# Shaping an antibody against an XRE family regulator

The target is an XRE family transcriptional regulator from Bacillota, possibly a single domain of it.

Target sequence: MKGTLETIRIAKGYSQSEMARKLEIPTSTYYVYETGKRKVPMDIAEKVSKILGEDINDIFLPATFTVSKTKTNHTA

The site spans helices and loops, mixing nonpolar and aromatic target residues (I25, P26, Y31, V32, I44) with charged ones, including the basic K37, R38 and K39 loop.

The binder is an antibody Fv, with VH and VL each numbered sequentially.

Starting sequences: VH: EVQLVESGPGLVKPSETLSLTCTVSRFSISNNLWTWIRQPPGKGLEWIGGIFNNGVTFYSSWAKSRVTISVDTSKNQFSLKLSSVTAADTAVYYCARVGIDENQNSDGFDLWGQGTLVTVSS VL: DIQMTQSPSSLSASVGDRVTITCQSIKSEPYFKPGWYQQKPGKAPKLLIYEASKLQSGVPSRFSGSGSGTDFTLTISSLQPEDFATYYCAGQFTSTDEFTFGQGTKVEIK

A model of the two together, with the target as the first chain:
């Protein structure tokens, strides 16, 4: 299942490589952040929020936003 | 603990494809970057590329045209194919893992195989 | 292309000496923090230092790393006979997504 960061990135038309360049980190590091396997440092999270034009909480705390919108879109 | 073991033919003819497999023991291949690094005899280390367990790959610039790295998570293996080899590809080939500590920061290459020599000779 | 240059290429030192090896990257990147590796003949490299200055678990405290920007240093505070090896710095550059190794520094015991 795709995470909220990945969904927002795709909707804004950025590749993972473009995000990594804008953040000044390696693409493999961005990949680890986007898959949720590694905590995103606050300074990186703030840059992501600026790049995507979305609030940090909407990107990185989707359960709060998702719960208020959702009845969850279950997919297998 | 976790061990990496390289396997494959030690002798490859020029113009053919070098093919190696790295087997990860004791754990399932996790979401680390699993890499290949080589060292020509008497020379330094050279990174080739790596793969995540979902198949996403990263290659050094020289490797992109000749190298394919793949993963088979059901076998706990990842593989290297290097096409069109020459004598310059003679090296010890290592598999290695980029580690993630408990705070999930990258720890560099924290786990290495013992290496396997591949000689390219006509 | 050479992305990391180590100095010196080799050195000879006595047991107990303080040894300093330097590594210089061709460019500075905000998140570039190289590691240091020890390799003994016929063996795979072993990680000593990660993120420029952090000691890997199980590595003796006589090893330390420092530096920032383009200049990084590995120090062995009191050289031991088992420290005879070749040492490499290595890091990942954002501009290329590549891991790059320095050319190595061979430490010989007098």
């Amino acid at each position: 299942m795709k995470g909220t960061l990945e969904t927002i990135r795709i909707a804004k038309g950025y590749s993972q490589s473009e995000m990594a360049r804008k953040l000044e980190i390696p693409t493999s590091t961005y990949y680890v952040y986007e898959t949720g396997k590694r905590k995103v440092p606050m300074d990186i999270a703030e840059k992501v929020s600026k790049i995507l034009g979305e609030d940090i909480n909407d990107i990185f705390l989707p359960a709060t936003f998702t719960v208020s919108k959702t009845k969850t879109n279950h997919t297998a | 603990e976790v061990q990496l073991v390289e396997s494959g033919p030690g002798l490859v003819k020029p113009s053919e494809t070098l093919s190696l497999t790295c087997t990860v023991s004791r754990f399932s291949i996790s979401n680390n970057l699993w890499t290949w690094i080589r060292q020509p005899p008497g020379k330094g280390l050279e990174w080739i590329g790596g793969i995540f367990n979902n198949g996403v790959t990263f290659y050094s610039s020289w490797a992109k045209s000749r190298v394919t790295i793949s993963v088979d998570t059901s076998k706990n293996q990842f593989s290297l194919k290097l096409s069109s080899v020459t004598a310059a590809d003679t090296a010890v080939y290592y598999c290695a893992r980029v580690g993630i500590d408990e705070n999930q920061n990258s720890d560099g290459f924290d786990l290495w195989g013992q290496g396997t020599l591949v000689t390219v000779s006509s | 292309d050479i992305q990391m240059t180590q100095s010196p290429s080799s050195l000879s030192a006595s047991v107990g000496d303080r040894v300093t090896i330097t590594c210089q990257s061709i460019k500075s990147e905000p998140y570039f923090k190289p590691g240091w590796y020890q390799q003994k003949p016929g063996k795979a490299p072993k990680l000593l230092i990660y993120e420029a200055s952090k000691l890997q678990s199980g590595v003796p405290s006589r090893f330390s790393g420092s530096g920032s920007g383009t200049d990084f240093t590995l120090t062995i505070s009191s050289l031991q006979p088992e420290d005879f090896a070749t040492y490499y710095c290595a890091g990942q550059f954002t501009s290329t997504d590549e891991f790059t190794f320095g050319q190595g520094t061979k430490v010989e015991i007098k």

All structures and binding effects here come from computation, not from experiments. Each trial alters the template, meaning the best design so far. The first template has no reliably modelled position on the target.

## Trial 1: VL D97->W

Problem: What happens when a CDR-L3 aspartate becomes a bulky tryptophan?

Solution: Predicted binding is weaker. Neither version docks convincingly, so contacts cannot say why.

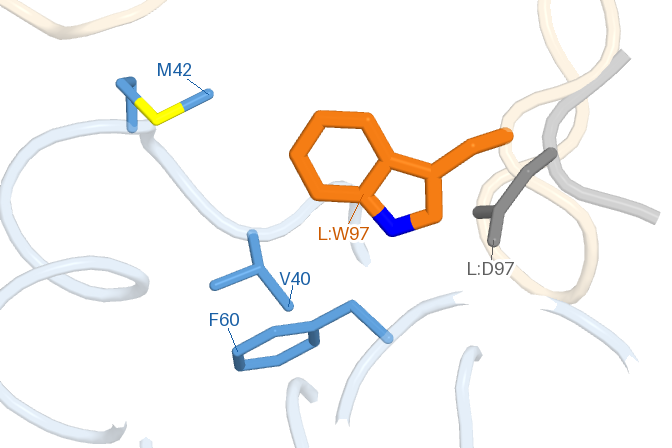
VL D97->W near target V40, M42 and F60, with the old binder overlaid on the new pose (old side chain gray, new orange, target blue). Only one of the repeated predictions is pictured each time, with dashes for its possible hydrogen bonds; the text follows the consensus of the predictions, so the two can differ.

## Trial 2: VH V98->I

Problem: Does an extra carbon in this CDR-H3 side chain matter?

Solution: Predicted binding is essentially unchanged, and the antibody's placement remains uncertain. The template stays.

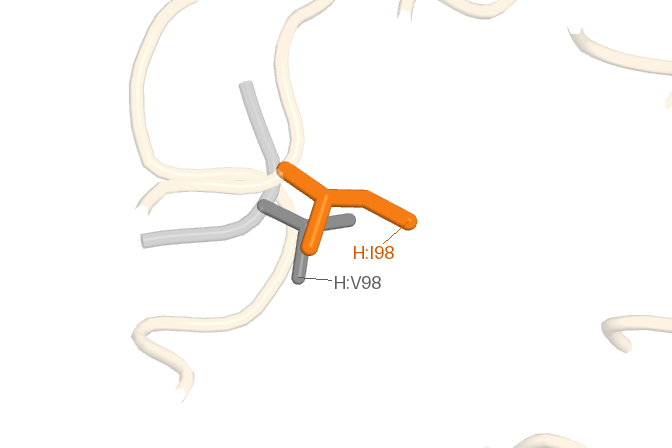
VH V98->I, with no target residue close enough to draw.

## Trial 3: VL E98->D

Problem: What does shortening an acidic CDR-L3 side chain do?

Solution: The swap is predicted to improve binding and enters the template. The antibody now adopts a credible pose, but VL D98 makes no lasting target contact, so its effect may be indirect.

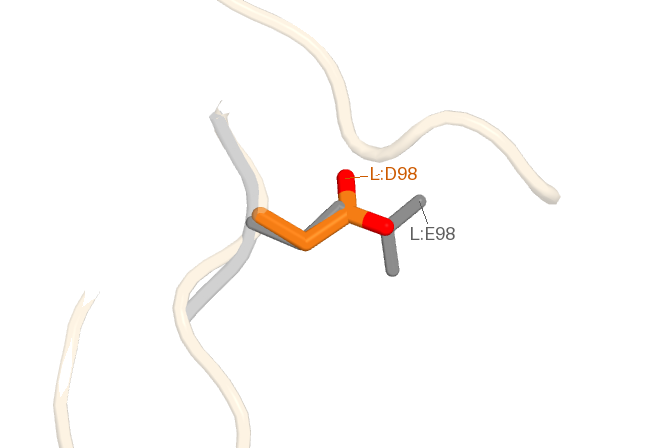
VL E98->D, with no target residue in drawing range.

## Trial 4: VL Y31->L

Problem: How does leucine fare in place of this CDR-L1 tyrosine?

Solution: The modelled interaction gets weaker, and the pose becomes uncertain. The tyrosine rests against target I25, D43 and I44 and hydrogen-bonds to D43 and K47. Leucine is hydrophobic, but its side chain cannot supply those bonds.

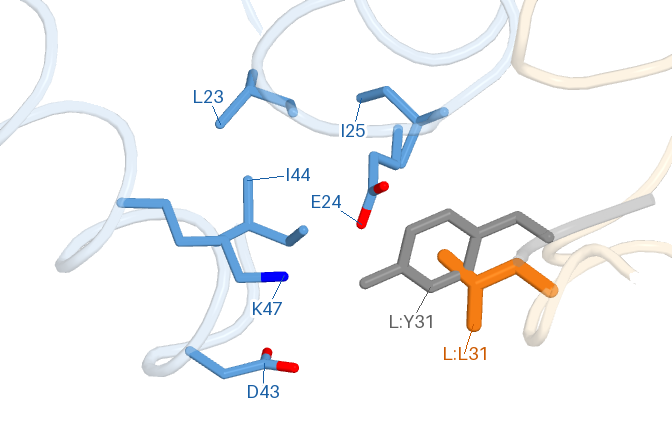
VL Y31->L near target I25, D43, I44 and K47.

## Trial 5: VL Y31->D

Problem: What about aspartate at the same position?

Solution: It is predicted to impair binding, again leaving no dependable pose. Aspartate could in principle pair with target K47, but it is short and might repel target D43. Together, these swaps suggest that the position needs both ring and hydroxyl.

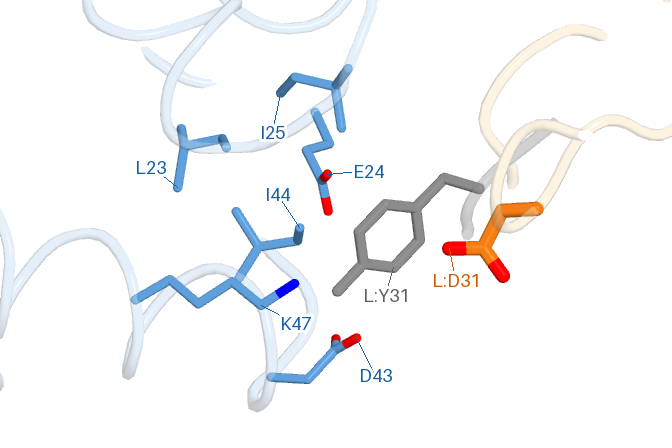
VL Y31->D near target I25, D43, I44 and K47.

## Trial 6: VH N105->P

Problem: What follows when proline replaces this CDR-H3 asparagine?

Solution: Predicted binding is stronger, and the swap is kept. The asparagine's hydrogen bond to target Y33 disappears, and proline makes no persistent contact. Backbone hydrogen bonds from VH E102 to target K39 and VH Q104 to target R38 also vanish. The contacts therefore do not explain the gain.

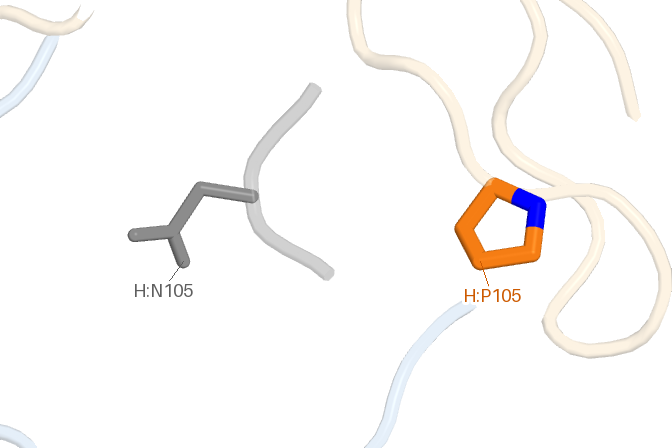
VH N105->P, with the old binder overlaid on the new pose and no target residue in range.

## Trial 7: VH E102->Q, VL T94->M and VL D97->Y

Problem: How does the antibody respond to losing acids in CDR-H3 and CDR-L3 while CDR-L3 gains bulk?

Solution: Predicted binding is far weaker, with no reliable pose. In the template, VH E102 lies against target K39, VL T94 against target E24, I25 and P26, and VL D97 hydrogen-bonds to target T27. Larger residues may crowd this patch, but no single swap can be blamed.

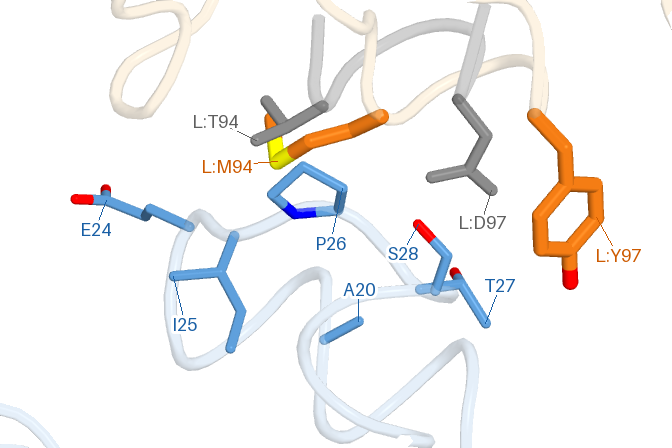
VL T94->M and D97->Y near target E24, I25, P26 and T27.

## Trial 8: VH V56->F

Problem: What does an aromatic ring do at this CDR-H2 position?

Solution: It is predicted to diminish binding. Phenylalanine keeps valine's contact with target Y31 and reaches T27, but its neighbours change partners. VH F58 loses target Y31, and VH F52 trades target K37 for S28. These shifts may outweigh the gains, which include a backbone bond between VH E102 and target K37.

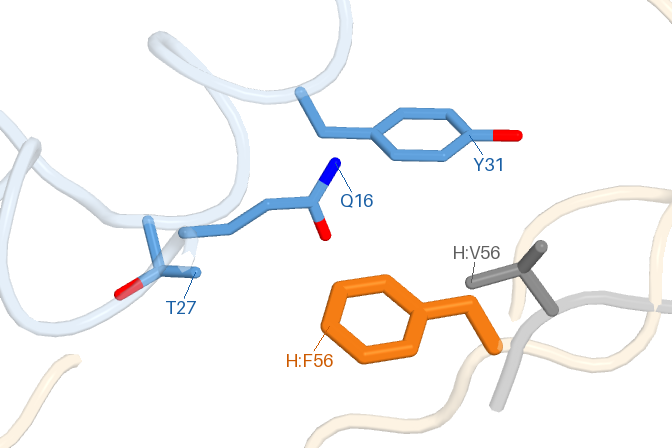
VH V56->F near target Q16, T27 and Y31.

## Trial 9: VH F58->Y, VH G99->A and VL P30->W

Problem: What comes of enlarging residues in CDR-H2, CDR-H3 and CDR-L1 together?

Solution: The modelled interaction gets much weaker, and docking becomes unreliable. Previously, VH F58 covers target T27, S28 and Y31, VH G99 grazes target R38, and VL P30 meets target E24. Any of these spots may lack room for more atoms.

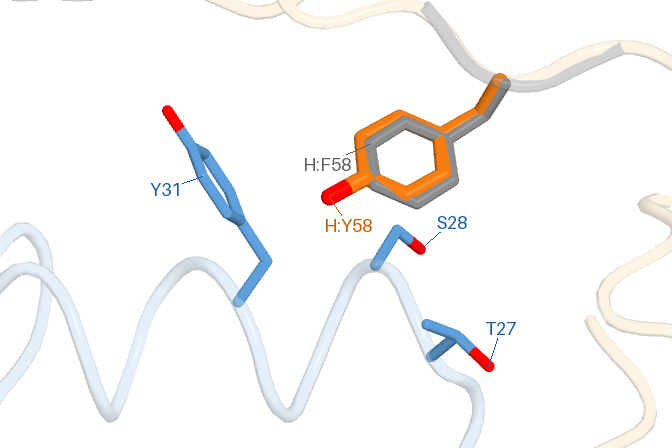
VH F58->Y overlaid on the earlier pose, near target T27, S28 and Y31.

## Trial 10: VH V56->N

Problem: How does a small polar residue compare with this CDR-H2 valine?

Solution: Predicted binding is weaker. Valine sits against target Y31, whereas asparagine only brushes Y31 and Q16. VH F52 again loses target K37. Since phenylalanine also fares worse, a compact nonpolar residue seems to fit here.

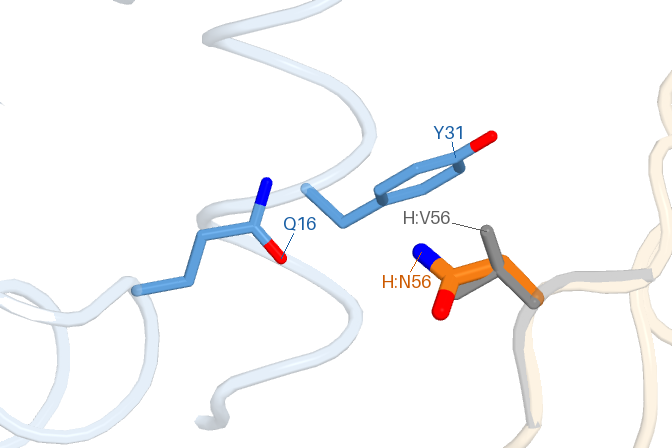
VH V56->N near target Q16 and Y31, with the old binder overlaid on the new pose.

## Trial 11: VH N31->D, VH V56->I and VL D97->S

Problem: What if CDR-H1 gains an acid, CDR-H2 gains a carbon and CDR-L3 loses an acid?

Solution: The combination is predicted to impair binding severely, and no trustworthy pose remains. In the template, VH N31 skims target K37 and VH V56 contacts target Y31. Serine may not reproduce the hydrogen bonds from VL D97 to the side chain and backbone of target T27, though that swap is not isolated.

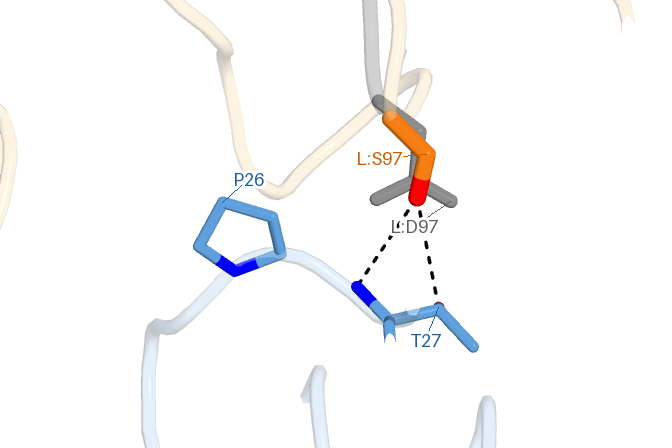
VL D97->S near target P26 and T27.

## Trial 12: VH F52->R, VH F58->I and VH E102->D

Problem: What is the effect of replacing two CDR-H2 rings and shortening a CDR-H3 acid?

Solution: Predicted binding is far weaker, with the placement unresolved. VH F52 had rested on target Y31, V32 and K37, VH F58 on target T27, S28 and Y31, and VH E102 on target K39. Lost ring packing and a positive charge beside target K37 are plausible causes that this trial cannot separate.

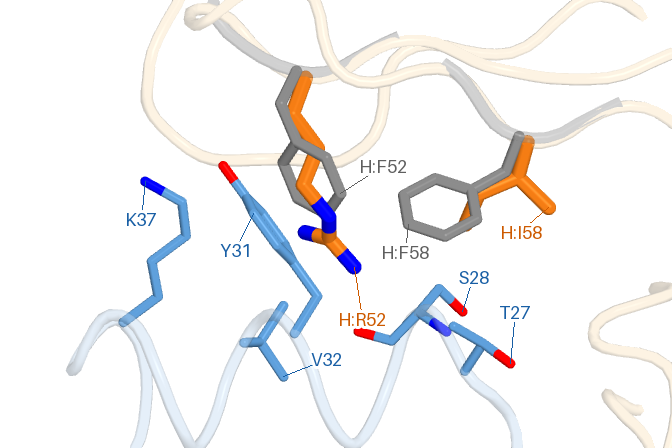
VH F52->R and F58->I overlaid on the earlier pose, near target T27, S28, Y31, V32 and K37.

## Trial 13: VL P30->L

Problem: What happens when this CDR-L1 proline becomes leucine?

Solution: The modelled interaction gets weaker. Leucine gives up proline's contact with target E24. VL Y31 and D97 both gain contact with target P26, but VL Y31 loses its hold on target D43 and I44. Proline may help position the neighbouring tyrosine.

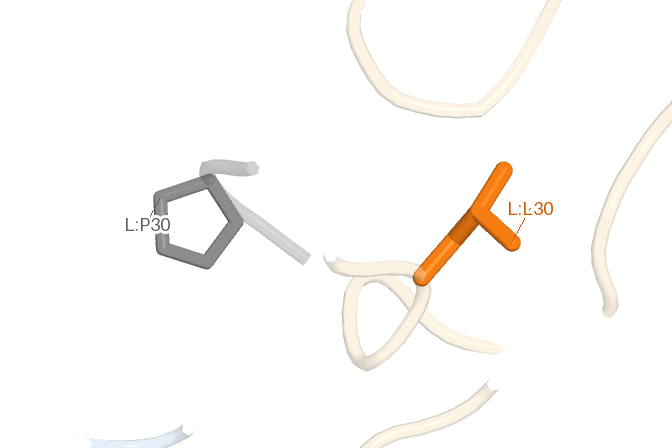
VL P30->L, with the old binder overlaid on the new pose and no target residue in range.

## Trial 14: VH N31->D, VH E102->P and VL T94->A

Problem: How do a CDR-H1 acid, a CDR-H3 proline and a smaller CDR-L3 residue combine?

Solution: They are predicted to boost binding greatly, and all three join the template. Where asparagine only skimmed target K37, VH D31 forms a salt bridge with it. VH P102 replaces glutamate's packing on target K39 with a hydrogen bond between backbones. VL A94 retains target E24, I25 and P26 while its backbone bonds to R21.

Elsewhere, VH I100 settles against target K37, VH N103 hydrogen-bonds to target K39, and the VH S106 backbone bonds to target R38. A closer fit to the basic loop probably contributes, but the credit belongs to the set: VH N31->D also appears in trial 11, with the opposite outcome.

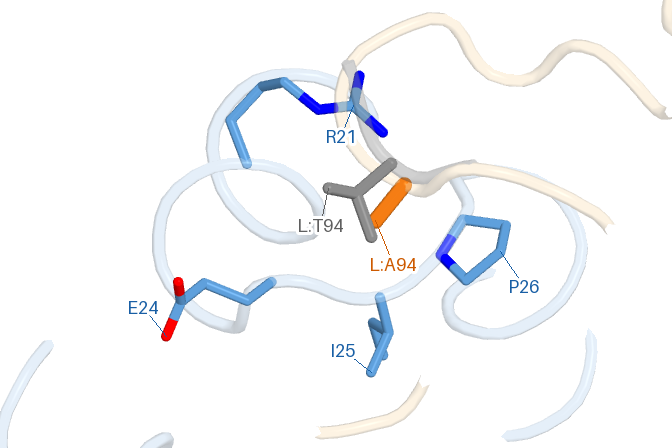
VL T94->A near target R21, E24, I25 and P26, with the old binder overlaid on the new pose.

## Trial 15: VH Q104->K

Problem: Does a positive charge at this CDR-H3 position matter?

Solution: Predicted binding holds about level, so the template stays. Both residues only graze target R38, perhaps too lightly for charge to count.

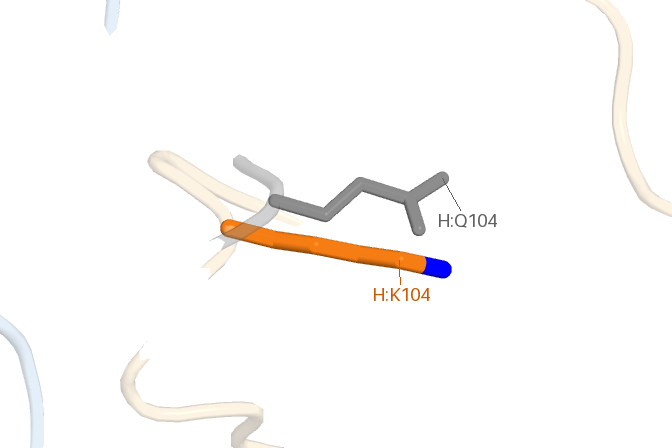
VH Q104->K, with no target residue close enough to draw.

## Trial 16: VH N54->D, VH V98->I and VH Q104->K

Problem: What if a CDR-H2 acid accompanies these two CDR-H3 swaps?

Solution: The modelled interaction is about the same, and none is kept. VH D54 preserves the hydrogen bond to target Y31, VH I98 has no stable contact, and VH K104 brushes target R38. VL A94 and D97 lose their links to target R21 without evident net cost.

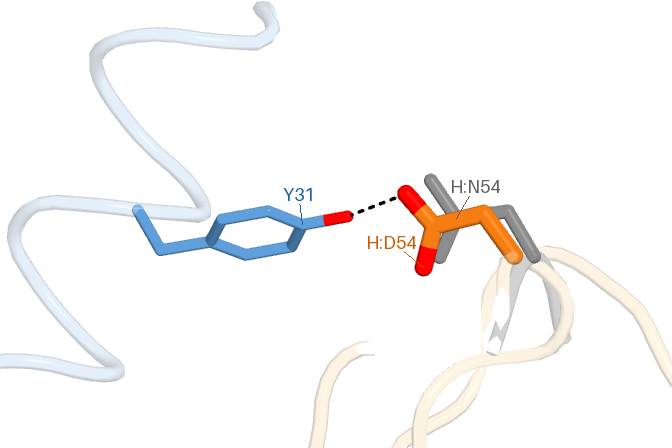
VH N54->D beside target Y31.

## Trial 17: VH P105->Q

Problem: How does glutamine compare with this CDR-H3 proline?

Solution: Predicted binding barely changes, so proline stays. Proline grazes target R38, and glutamine adds only glancing contacts with target Y33, T72 and H74. Proline's rigidity therefore seems unnecessary in this template.

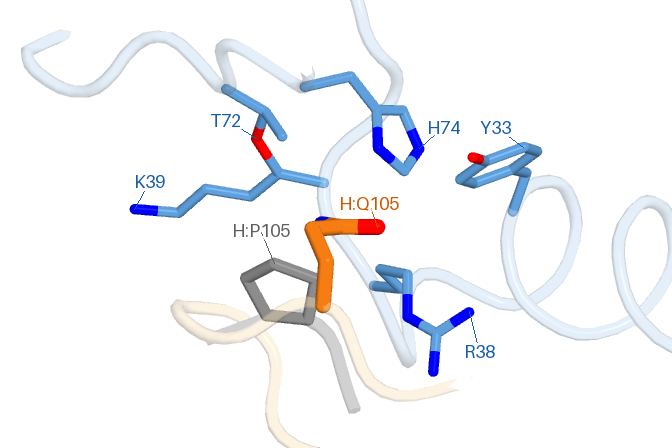
VH P105->Q near target Y33, R38, K39, T72 and H74.

## Trial 18: VH G99->P

Problem: What does exchanging a flexible CDR-H3 glycine for proline do?

Solution: Predicted binding is similar, and glycine is retained. A faint contact with target R38 becomes a backbone hydrogen bond, while VH I100 loses target V32. The two changes may cancel.

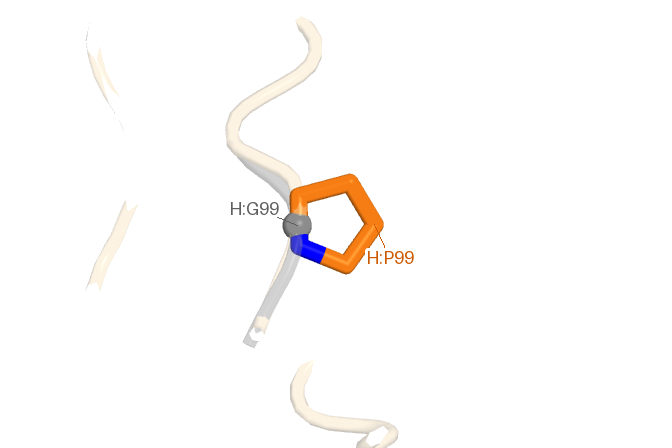
VH G99->P, with no target residue in drawing range.

## The final design

The best design comes from trial 14 and carries VH N31->D, E102->P and N105->P with VL T94->A and E98->D. Its predicted binding is far stronger than at the start, and its interface is modelled with moderate confidence.

Final sequences: VH: EVQLVESGPGLVKPSETLSLTCTVSRFSISDNLWTWIRQPPGKGLEWIGGIFNNGVTFYSSWAKSRVTISVDTSKNQFSLKLSSVTAADTAVYYCARVGIDPNQPSDGFDLWGQGTLVTVSS VL: DIQMTQSPSSLSASVGDRVTITCQSIKSEPYFKPGWYQQKPGKAPKLLIYEASKLQSGVPSRFSGSGSGTDFTLTISSLQPEDFATYYCAGQFASTDDFTFGQGTKVEIK

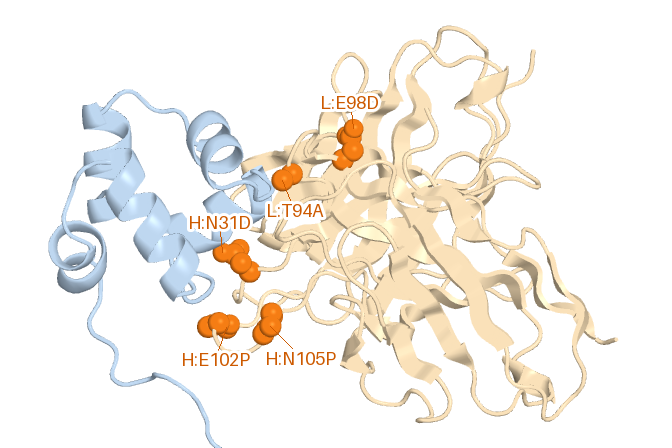
The final complex, with the target pale blue, the binder pale orange and side chains that differ from the start as orange spheres.

## What this target wants

Around target Y31, the predictions favor aromatic VH F52 and F58, compact nonpolar VH V56, and a hydrogen-bonding residue at VH 54. Along the basic loop, they favor acidic VH D31 and D107 opposite target K37 and R38, supported by VH I100 packing and hydrogen bonds from VH N103 and the backbones of VH P102 and S106.

In VL, they favor P30 beside Y31, whose ring and hydroxyl suit target I25, I44, D43 and K47. Small VL A94 fits against target E24 to P26, while polar VL Q92 and acidic VL D97 bond to target S28 and T27, respectively.

The predictions argue against replacing VL P30 or Y31, or making VH V56 bulky or polar. Every variant lacking VL D97 or either CDR-H2 phenylalanine also fares worse, though mostly through combined swaps. VH 104 and 105 appear more tolerant in the final template.